Nanobody design against copper resistance protein C

A phenylalanine in a short helical stretch was the most distinctive residue of the site examined on copper resistance protein C, the only aromatic side chain among mostly small or charged neighbours.

Target sequence: MSMKKLLTAGALLASLAVTSQAFAHAHLKSQTPAADSTVTAPADLRLVFSEGVEAAFTKVVITHDGAPVAVKPLTTEGDKKTLIVTPEAPLTAGEYKVEWHAVSVDTHKSEGAYQFKVGQ

Starting nanobody: EVQLVESGGGLVQTGGSLRLSCTASGSLSSFDGMGWYRQVPGTQYELVAGITNRGTTNYEDSVKGRFTISRDNAKNTLYLQMNSLKPEDTGMYYCAGLAEDEPALSWGQGTQVTVSS

Predicted structure:
Amino acid sequence: MSMKKLLTAGALLASLAVTSQAFAHAHLKSQTPAADSTVTAPADLRLVFSEGVEAAFTKVVITHDGAPVAVKPLTTEGDKKTLIVTPEAPLTAGEYKVEWHAVSVDTHKSEGAYQFKVGQ
Amino acid sequence: EVQLVESGGGLVQTGGSLRLSCTASGSLSSFDGMGWYRQVPGTQYELVAGITNRGTTNYEDSVKGRFTISRDNAKNTLYLQMNSLKPEDTGMYYCAGLAEDEPALSWGQGTQVTVSS
């Protein structure tokens, strides 16, 4: 991964200083299916964050045994704290890896990954 | 480093329309996502509209049906069409973009929108 410098507007920095109390970064609090679980194929994945996330700037990459899984456009619920990821087709048995990159409503980036399995 | 410059703000009566433009000094395709933030001074920034590089759009509930975000990659320009404007839409509007390898959003300097009652 390469890093590039980015000019940040002063207004963004001032806004973050005013609003930076307990909600600085979105952290993944829970997920359905739960990390490291084996489940019956779910209709969607639900990622619950500590803060709201912006779907327009958030990315989720799912792989199934190394191959990408196509997903529908991301949506949110619950004051943007629940990110909903809907596969284009029903999930089949095997191992699924979920990599997420989120931008919180306070404009900070966070990322993480987890995995689950779908049983036969 | 891509620069973002907003234009098209101004004073408009309630019920009127404005079209904001955000011109990039380089390619818009360098951003995975772009959007329009607004702020009344002393308040938090609010992402009112966002668009991904694949064209998926998202809107804040208060602007759905009234605002339309779009982009023209050939002109390196992001647009926000604002219809049926209300006094609560008054604020400074900022264009923002997020490149995959960047630690923070790229921001423009903003364009003022004022909606008179």
């Amino acid at each position: 991964m390469s890093m590039k410098k980015l000019l940040t507007a002063g207004a963004l920095l001032a806004s973050l200083a005013v609003t930076s109390q307990a909600f600085a970064h979105a952290h993944l609090k829970s997920q359905t299916p739960a990390a490291d679980s084996t489940v019956t194929a779910p209709a969607d994945l639900r990622l619950v964050f500590s803060e709201g996330v912006e779907a327009a700037f958030t990315k989720v990459v799912i792989t199934h045994d190394g191959a990408p899984v196509a997903v529908k456009p991301l949506t949110t619920e619950g004051d943007k704290k629940t990110l909903i990821v809907t596969p284009e087709a029903p999930l089949t048995a095997g191992e699924y890896k979920v990599e997420w990159h989120a931008v919180s409503v306070d404009t900070h980036k966070s990322e993480g990954a987890y995995q689950f399995k779908v049983g036969q | 480093e891509v620069q973002l410059v907003e234009s098209g703000g101004g004073l408009v009566q309630t019920g009127g329309s404005l079209r904001l433009s955000c011109t990039a000094s380089g390619s818009l395709s360098s951003f995975d996502g772009m959007g329009w933030y607004r702020q009344v001074p002393g308040t938090q920034y609010e992402l009112v509209a966002g668009i991904t590089n694949r064209g998926t759009t998202n809107y804040e509930d208060s602007v759905k049906g009234r605002f339309t975000i779009s982009r023209d990659n050939a002109k390196n320009t992001l647009y926000l069409q604002m219809n049926s404007l209300k006094p609560e839409d008054t604020g400074m509007y900022y264009c923002a973009g997020l490149a995959e390898d960047e630690p923070a959003l790229s921001w423009g300097q903003g364009t003022q929108v004022t909606v008179s009652s």

That residue was Phe57. Residues are numbered sequentially along each chain, not by an antibody scheme. The structures and the effect of every mutation were inferred by computation, and nothing was measured. Each variant was made from the baseline, the best design up to that point, and compared with it. The first baseline was the starting nanobody, which could not be placed reliably on the target.

The binder bearing arginine in place of Leu98, valine in place of Leu105 and asparagine in place of Ser106, all in CDR3, was predicted to bind worse than the baseline. Neither design settled into a trustworthy position, so contacts could not explain the difference. The mutations were dropped.

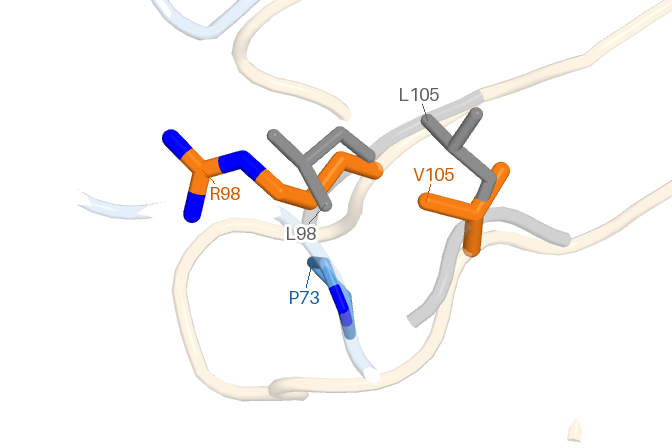
Arg98 and Val105 near target Pro73, with the old binder laid onto the new pose; in the close-ups, old side chains are gray, new ones orange and target residues blue. Dashes in these pictures mark polar contacts in a single prediction; a bond that most other predictions lack is treated as absent in the text.

With aspartate in place of Gly35 in CDR1 and methionine in place of Leu98, the binder showed a loss in computed affinity. Its placement was again too uncertain to interpret, and the starting nanobody remained the baseline.

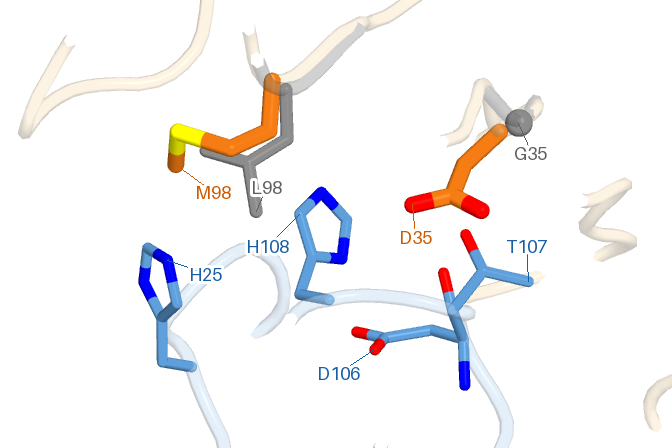
Asp35 and Met98 with target His25, Asp106, Thr107 and His108, the old binder laid onto the new pose.

For tyrosine in place of Asp32 in CDR1, together with aspartate in place of Asn53 in CDR2, predicted binding went up sharply. The nanobody now took a well-defined position, with Tyr32 against the target's Lys59, while Asp53 made no lasting contact. An aromatic ring can lie along a lysine's hydrocarbon stem, which may have helped, but neither mutation was tested alone. This variant became the baseline.

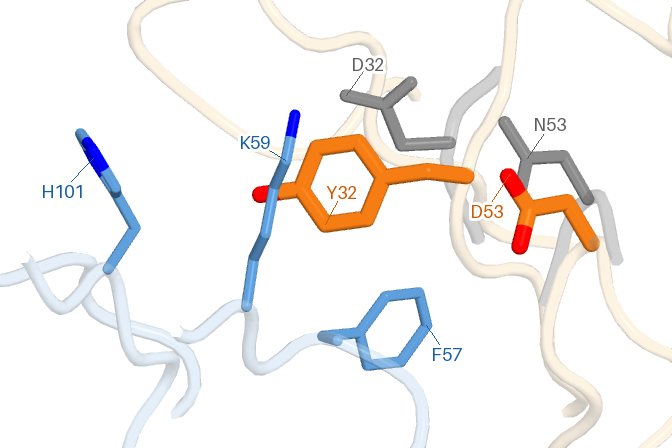
Tyr32 and Asp53 with target Phe57, Lys59 and His101.

Phenylalanine in place of Gly35 was expected to weaken binding greatly. The glycine had only grazed the target's Phe57, and the variant lost its defined position. Pairing two aromatic rings can be favorable, but there was probably no room here for a second ring. The baseline stood.

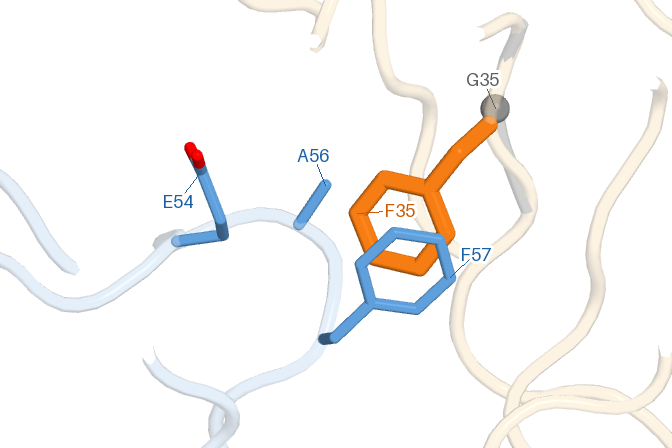
Phe35 with target Glu54, Ala56 and Phe57, the variant laid onto the earlier design's pose.

Tyrosine in place of Gly35, with aspartate in place of Thr52 in CDR2, made a much worse binder in the model. Thr52 had rested against the target's Ala56, and the variant could not be placed with confidence. Either crowding at position 35 or a charge beside the alanine's methyl group could have been responsible. Neither mutation was kept.

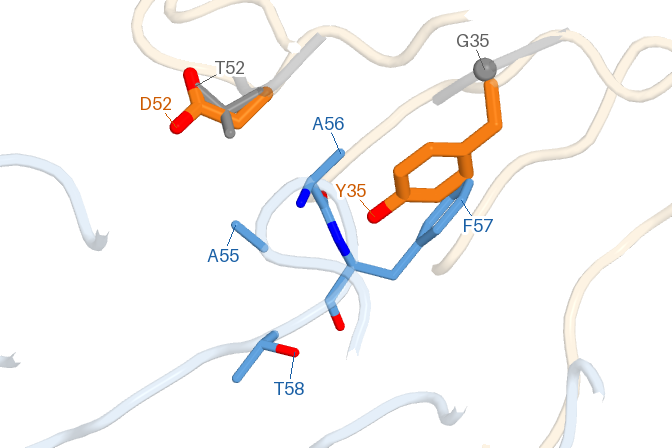
Tyr35 and Asp52 with target Ala55, Ala56, Phe57 and Thr58, the variant laid onto the earlier design's pose.

According to the prediction, glutamate in place of Asn58 in CDR2 appeared to boost binding. The asparagine had only brushed the target's Ala55 and Ala56. The longer glutamate hydrogen-bonded to the backbone of both and lay against Ala56. Backbone amides at the start of a helix often lack partners and suit a carboxylate, a benefit that seemingly outweighed the like charge of the target's nearby Glu54. Glu58 was carried forward.

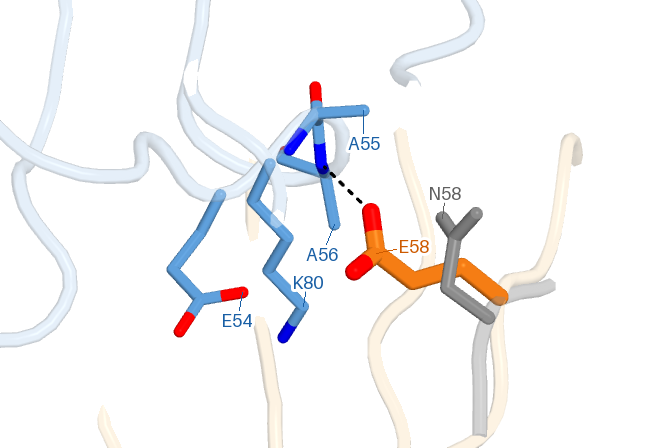
Glu58 with target Glu54, Ala55, Ala56 and Lys80.

The binder bearing leucine in place of Gly50 in CDR2 was predicted to hold the target far less well than the baseline. The glycine had made slight contact with the target's Ala56, and with leucine no reliable arrangement emerged. The missing side chain may have been what let the target's helix come close. Gly50 stayed.

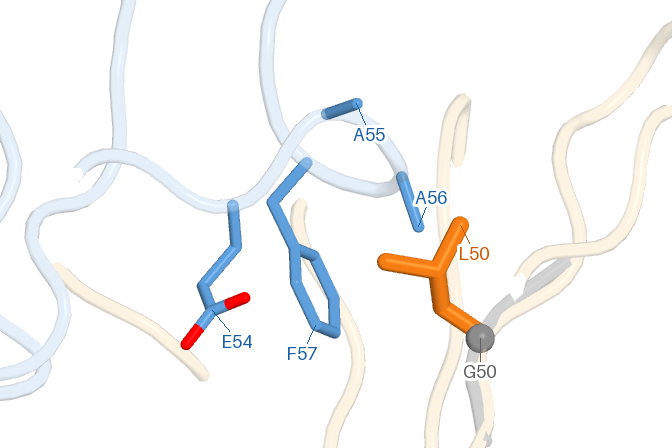
Leu50 with target Glu54, Ala55, Ala56 and Phe57, the variant laid onto the earlier design's pose.

After valine was put in place of Tyr32, glycine in place of Arg54 and asparagine in place of Leu98, the binder showed a gain in computed affinity. Val32 kept the contact with the target's Lys59, while Gly54 in CDR2 gave up the arginine's hydrogen bond to the backbone of target Val71. Leu98 had simply leaned on the target's Phe57 and Lys109. Asn98 still touched Phe57, but also hydrogen-bonded to its backbone and to Lys109.

Other CDR3 residues gained contacts too. The backbone of Ala99 hydrogen-bonded to target Lys109, Glu100 lay along target Lys59, and Leu105 met target Val103. The comparison could not divide the credit among the three mutations, and all entered the baseline.

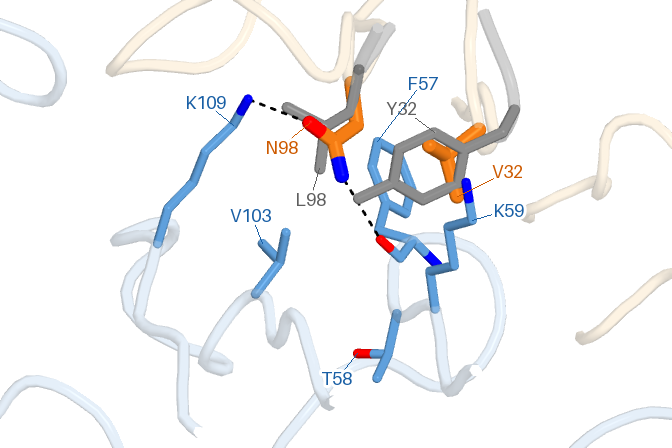
Val32 and Asn98 with target Phe57, Thr58, Lys59, Val103 and Lys109, the old binder laid onto the new pose.

With leucine back in place of Asn98, predicted binding went down steeply. Leucine touched the target's Phe57 and Lys109 but could not hydrogen-bond to either. The binder's Glu100 lost both its packing and its salt bridge with target Lys59, and the backbone hydrogen bond to target Lys109 shifted from Ala99 to Glu100. This single reversal showed that Asn98 mattered in this baseline, probably because its amide both gripped the target and set the shape of CDR3. The asparagine was retained.

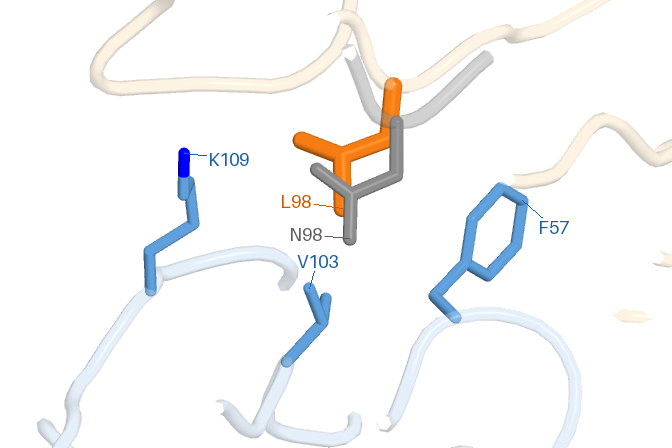
Leu98 with target Phe57, Val103 and Lys109.

Valine in place of Ile51, tryptophan in place of Asn98 and glutamate in place of Pro103 were together expected to weaken binding severely. Ile51 in CDR2 and Pro103 in CDR3 had only skimmed the target's Ala56 and Lys109, respectively, and the variant had no dependable position. Trading the small amide at 98 for a bulky ring was a plausible cause, though losing the proline could also have loosened the loop. All three were discarded.

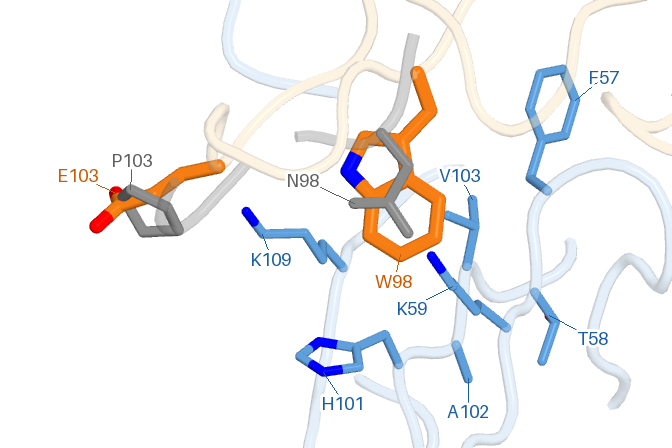
Trp98 and Glu103 with target Phe57, Thr58, Lys59, His101, Ala102, Val103 and Lys109.

Lysine in place of Gly35 gave a far worse binder by the computed comparison. The glycine's light touch on the target's Phe57 gave way to an unresolved placement. Since a flexible, charged chain fared badly just as the aromatic rings had, lack of space seemed the simplest explanation. The baseline was unchanged.

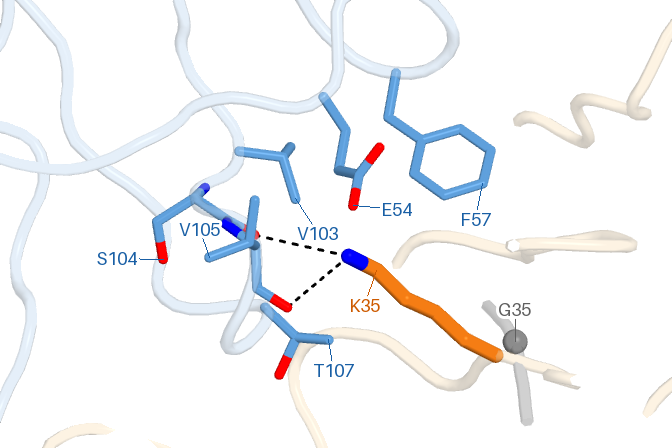
Lys35 with target Glu54, Phe57, Val103, Ser104, Val105 and Thr107.

In the prediction, isoleucine in place of Gly33, leucine in place of Asn98 and proline in place of Leu105 appeared to compromise binding badly. Gly33 in CDR1 had just reached the target's Ala56 and Phe57, and Leu105 had covered the target's Phe57 and Val103. The variant's position could no longer be trusted. Leu98 had already been costly alone, so the share of the other two was unknown, and none was adopted.

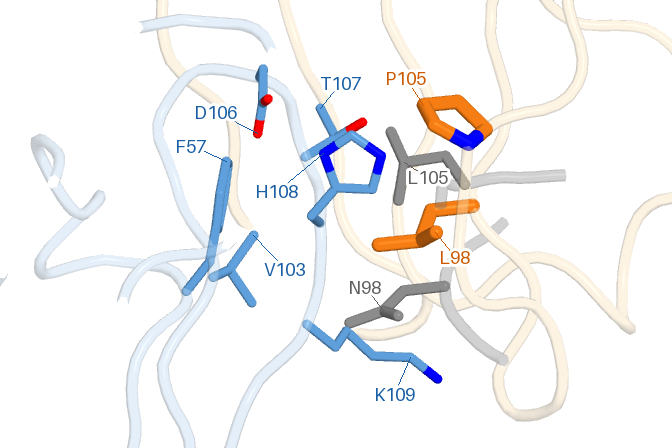
Pro105 and Leu98 with target Phe57, Val103, Asp106, Thr107, His108 and Lys109.

The binder bearing tyrosine in place of Val32 and phenylalanine in place of Asn98 was modelled as binding much worse than the baseline. Tyr32 kept the contact with the target's Lys59 and added a hydrogen bond to it. Phe98 pressed against the target's Phe57, Val103 and Lys109 but lacked the asparagine's hydrogen bonds, and the binder's Thr52 came away from target Ala56. Tyr32 had been part of an earlier baseline, so suspicion fell mainly on position 98, where extra nonpolar contact apparently could not replace polar bonds. The pair was set aside.

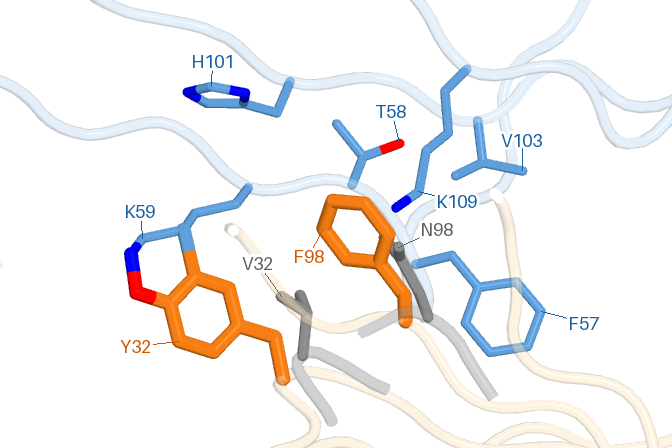
Tyr32 and Phe98 with target Phe57, Thr58, Lys59, His101, Val103 and Lys109.

After leucine was put in place of Gly50 again, now in the newer baseline, the binder showed a large loss in predicted affinity. This time it held a position, with Leu50 against the target's Ala56 and Phe57. However, the binder's Val32, Leu47 and Thr56 lost their contacts with the target's Lys59, Phe57 and Pro73, respectively. The leucine seemed to act as a wedge, making local contact while prying the surrounding surfaces apart. Glycine was kept.

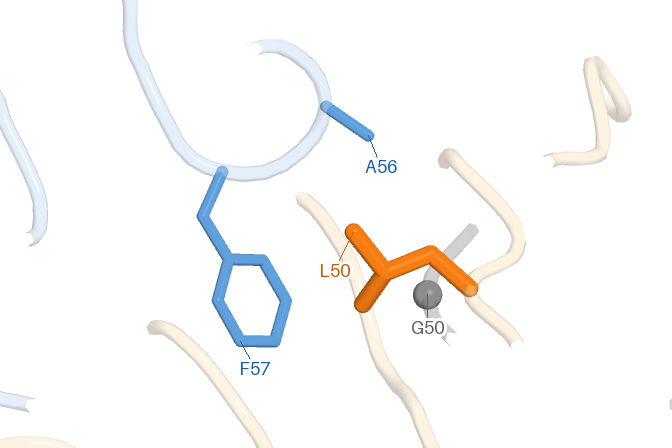
Leu50 with target Ala56 and Phe57.

For isoleucine in place of Val32, alanine in place of Gly33 and leucine in place of Gly50, predicted binding dropped a long way. The old residues had bordered the target's Lys59, Phe57 and Ala56, and the variant found no convincing fit. Leu50 could account for that alone, so little was learned about the two smaller changes. The baseline stood.

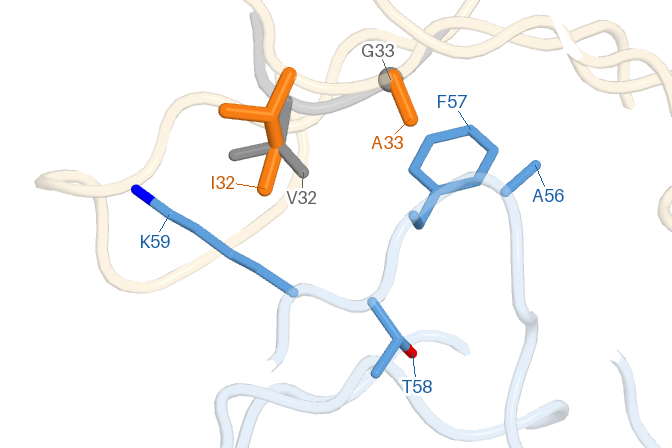
Ile32 and Ala33 with target Ala56, Phe57, Thr58 and Lys59, the variant laid onto the earlier design's pose.

Threonine in place of Pro103 and tyrosine in place of Leu105 were expected to weaken binding substantially. The proline had lain at the edge of the target's Lys109 and the leucine against its Phe57 and Val103, whereas the variant's placement was uncertain. A more flexible CDR3 or an oversized ring on that nonpolar patch might explain the loss. Both were dropped.

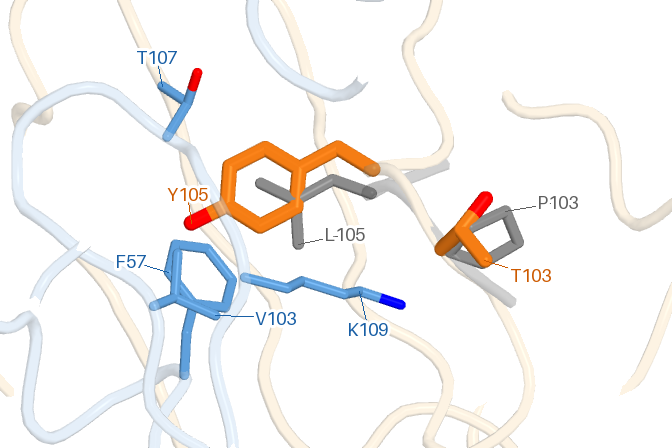
Thr103 and Tyr105 with target Phe57, Val103, Thr107 and Lys109.

The best design overall carried Val32, Asp53, Gly54, Glu58 and Asn98. It was predicted to bind far better than the starting nanobody, and its modelled interface was well defined.

Final nanobody: EVQLVESGGGLVQTGGSLRLSCTASGSLSSFVGMGWYRQVPGTQYELVAGITDGGTTEYEDSVKGRFTISRDNAKNTLYLQMNSLKPEDTGMYYCAGNAEDEPALSWGQGTQVTVSS

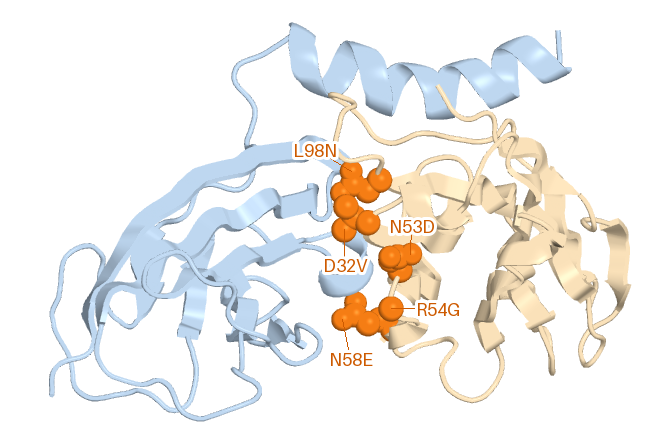
The final complex, with the target pale blue, the binder pale orange and side chains that differ from the start as orange spheres.

The predictions favored a binder that surrounded the target's Phe57 while leaving it room. Binder Leu47 and Leu105 supplied nonpolar contact with it, and Leu105 also covered target Val103. The best-supported polar choices were a small amide at binder position 98, bonded to the Phe57 backbone and Lys109 of the target, and a glutamate at 58, bonded to the backbone of target Ala56. The target's Lys59 was met by nonpolar Val32 and acidic Glu100, and its Lys109 by the backbone of Ala99 and Glu102. Binder Thr52 on target Ala56, Thr56 on target Pro73, and framework Tyr37 and Trp107 on target Thr107 completed the interface, though their individual worth was not isolated.

The predictions disfavored putting larger residues in place of binder Gly35 or Gly50, and replacing Asn98 with a hydrophobic one. Changes at Gly33, Pro103 and Leu105 also accompanied losses, but only in combination with other mutations. Overall, the modelled site favored glycine where the target's helix came closest, with hydrogen-bonding side chains reaching for its exposed backbone.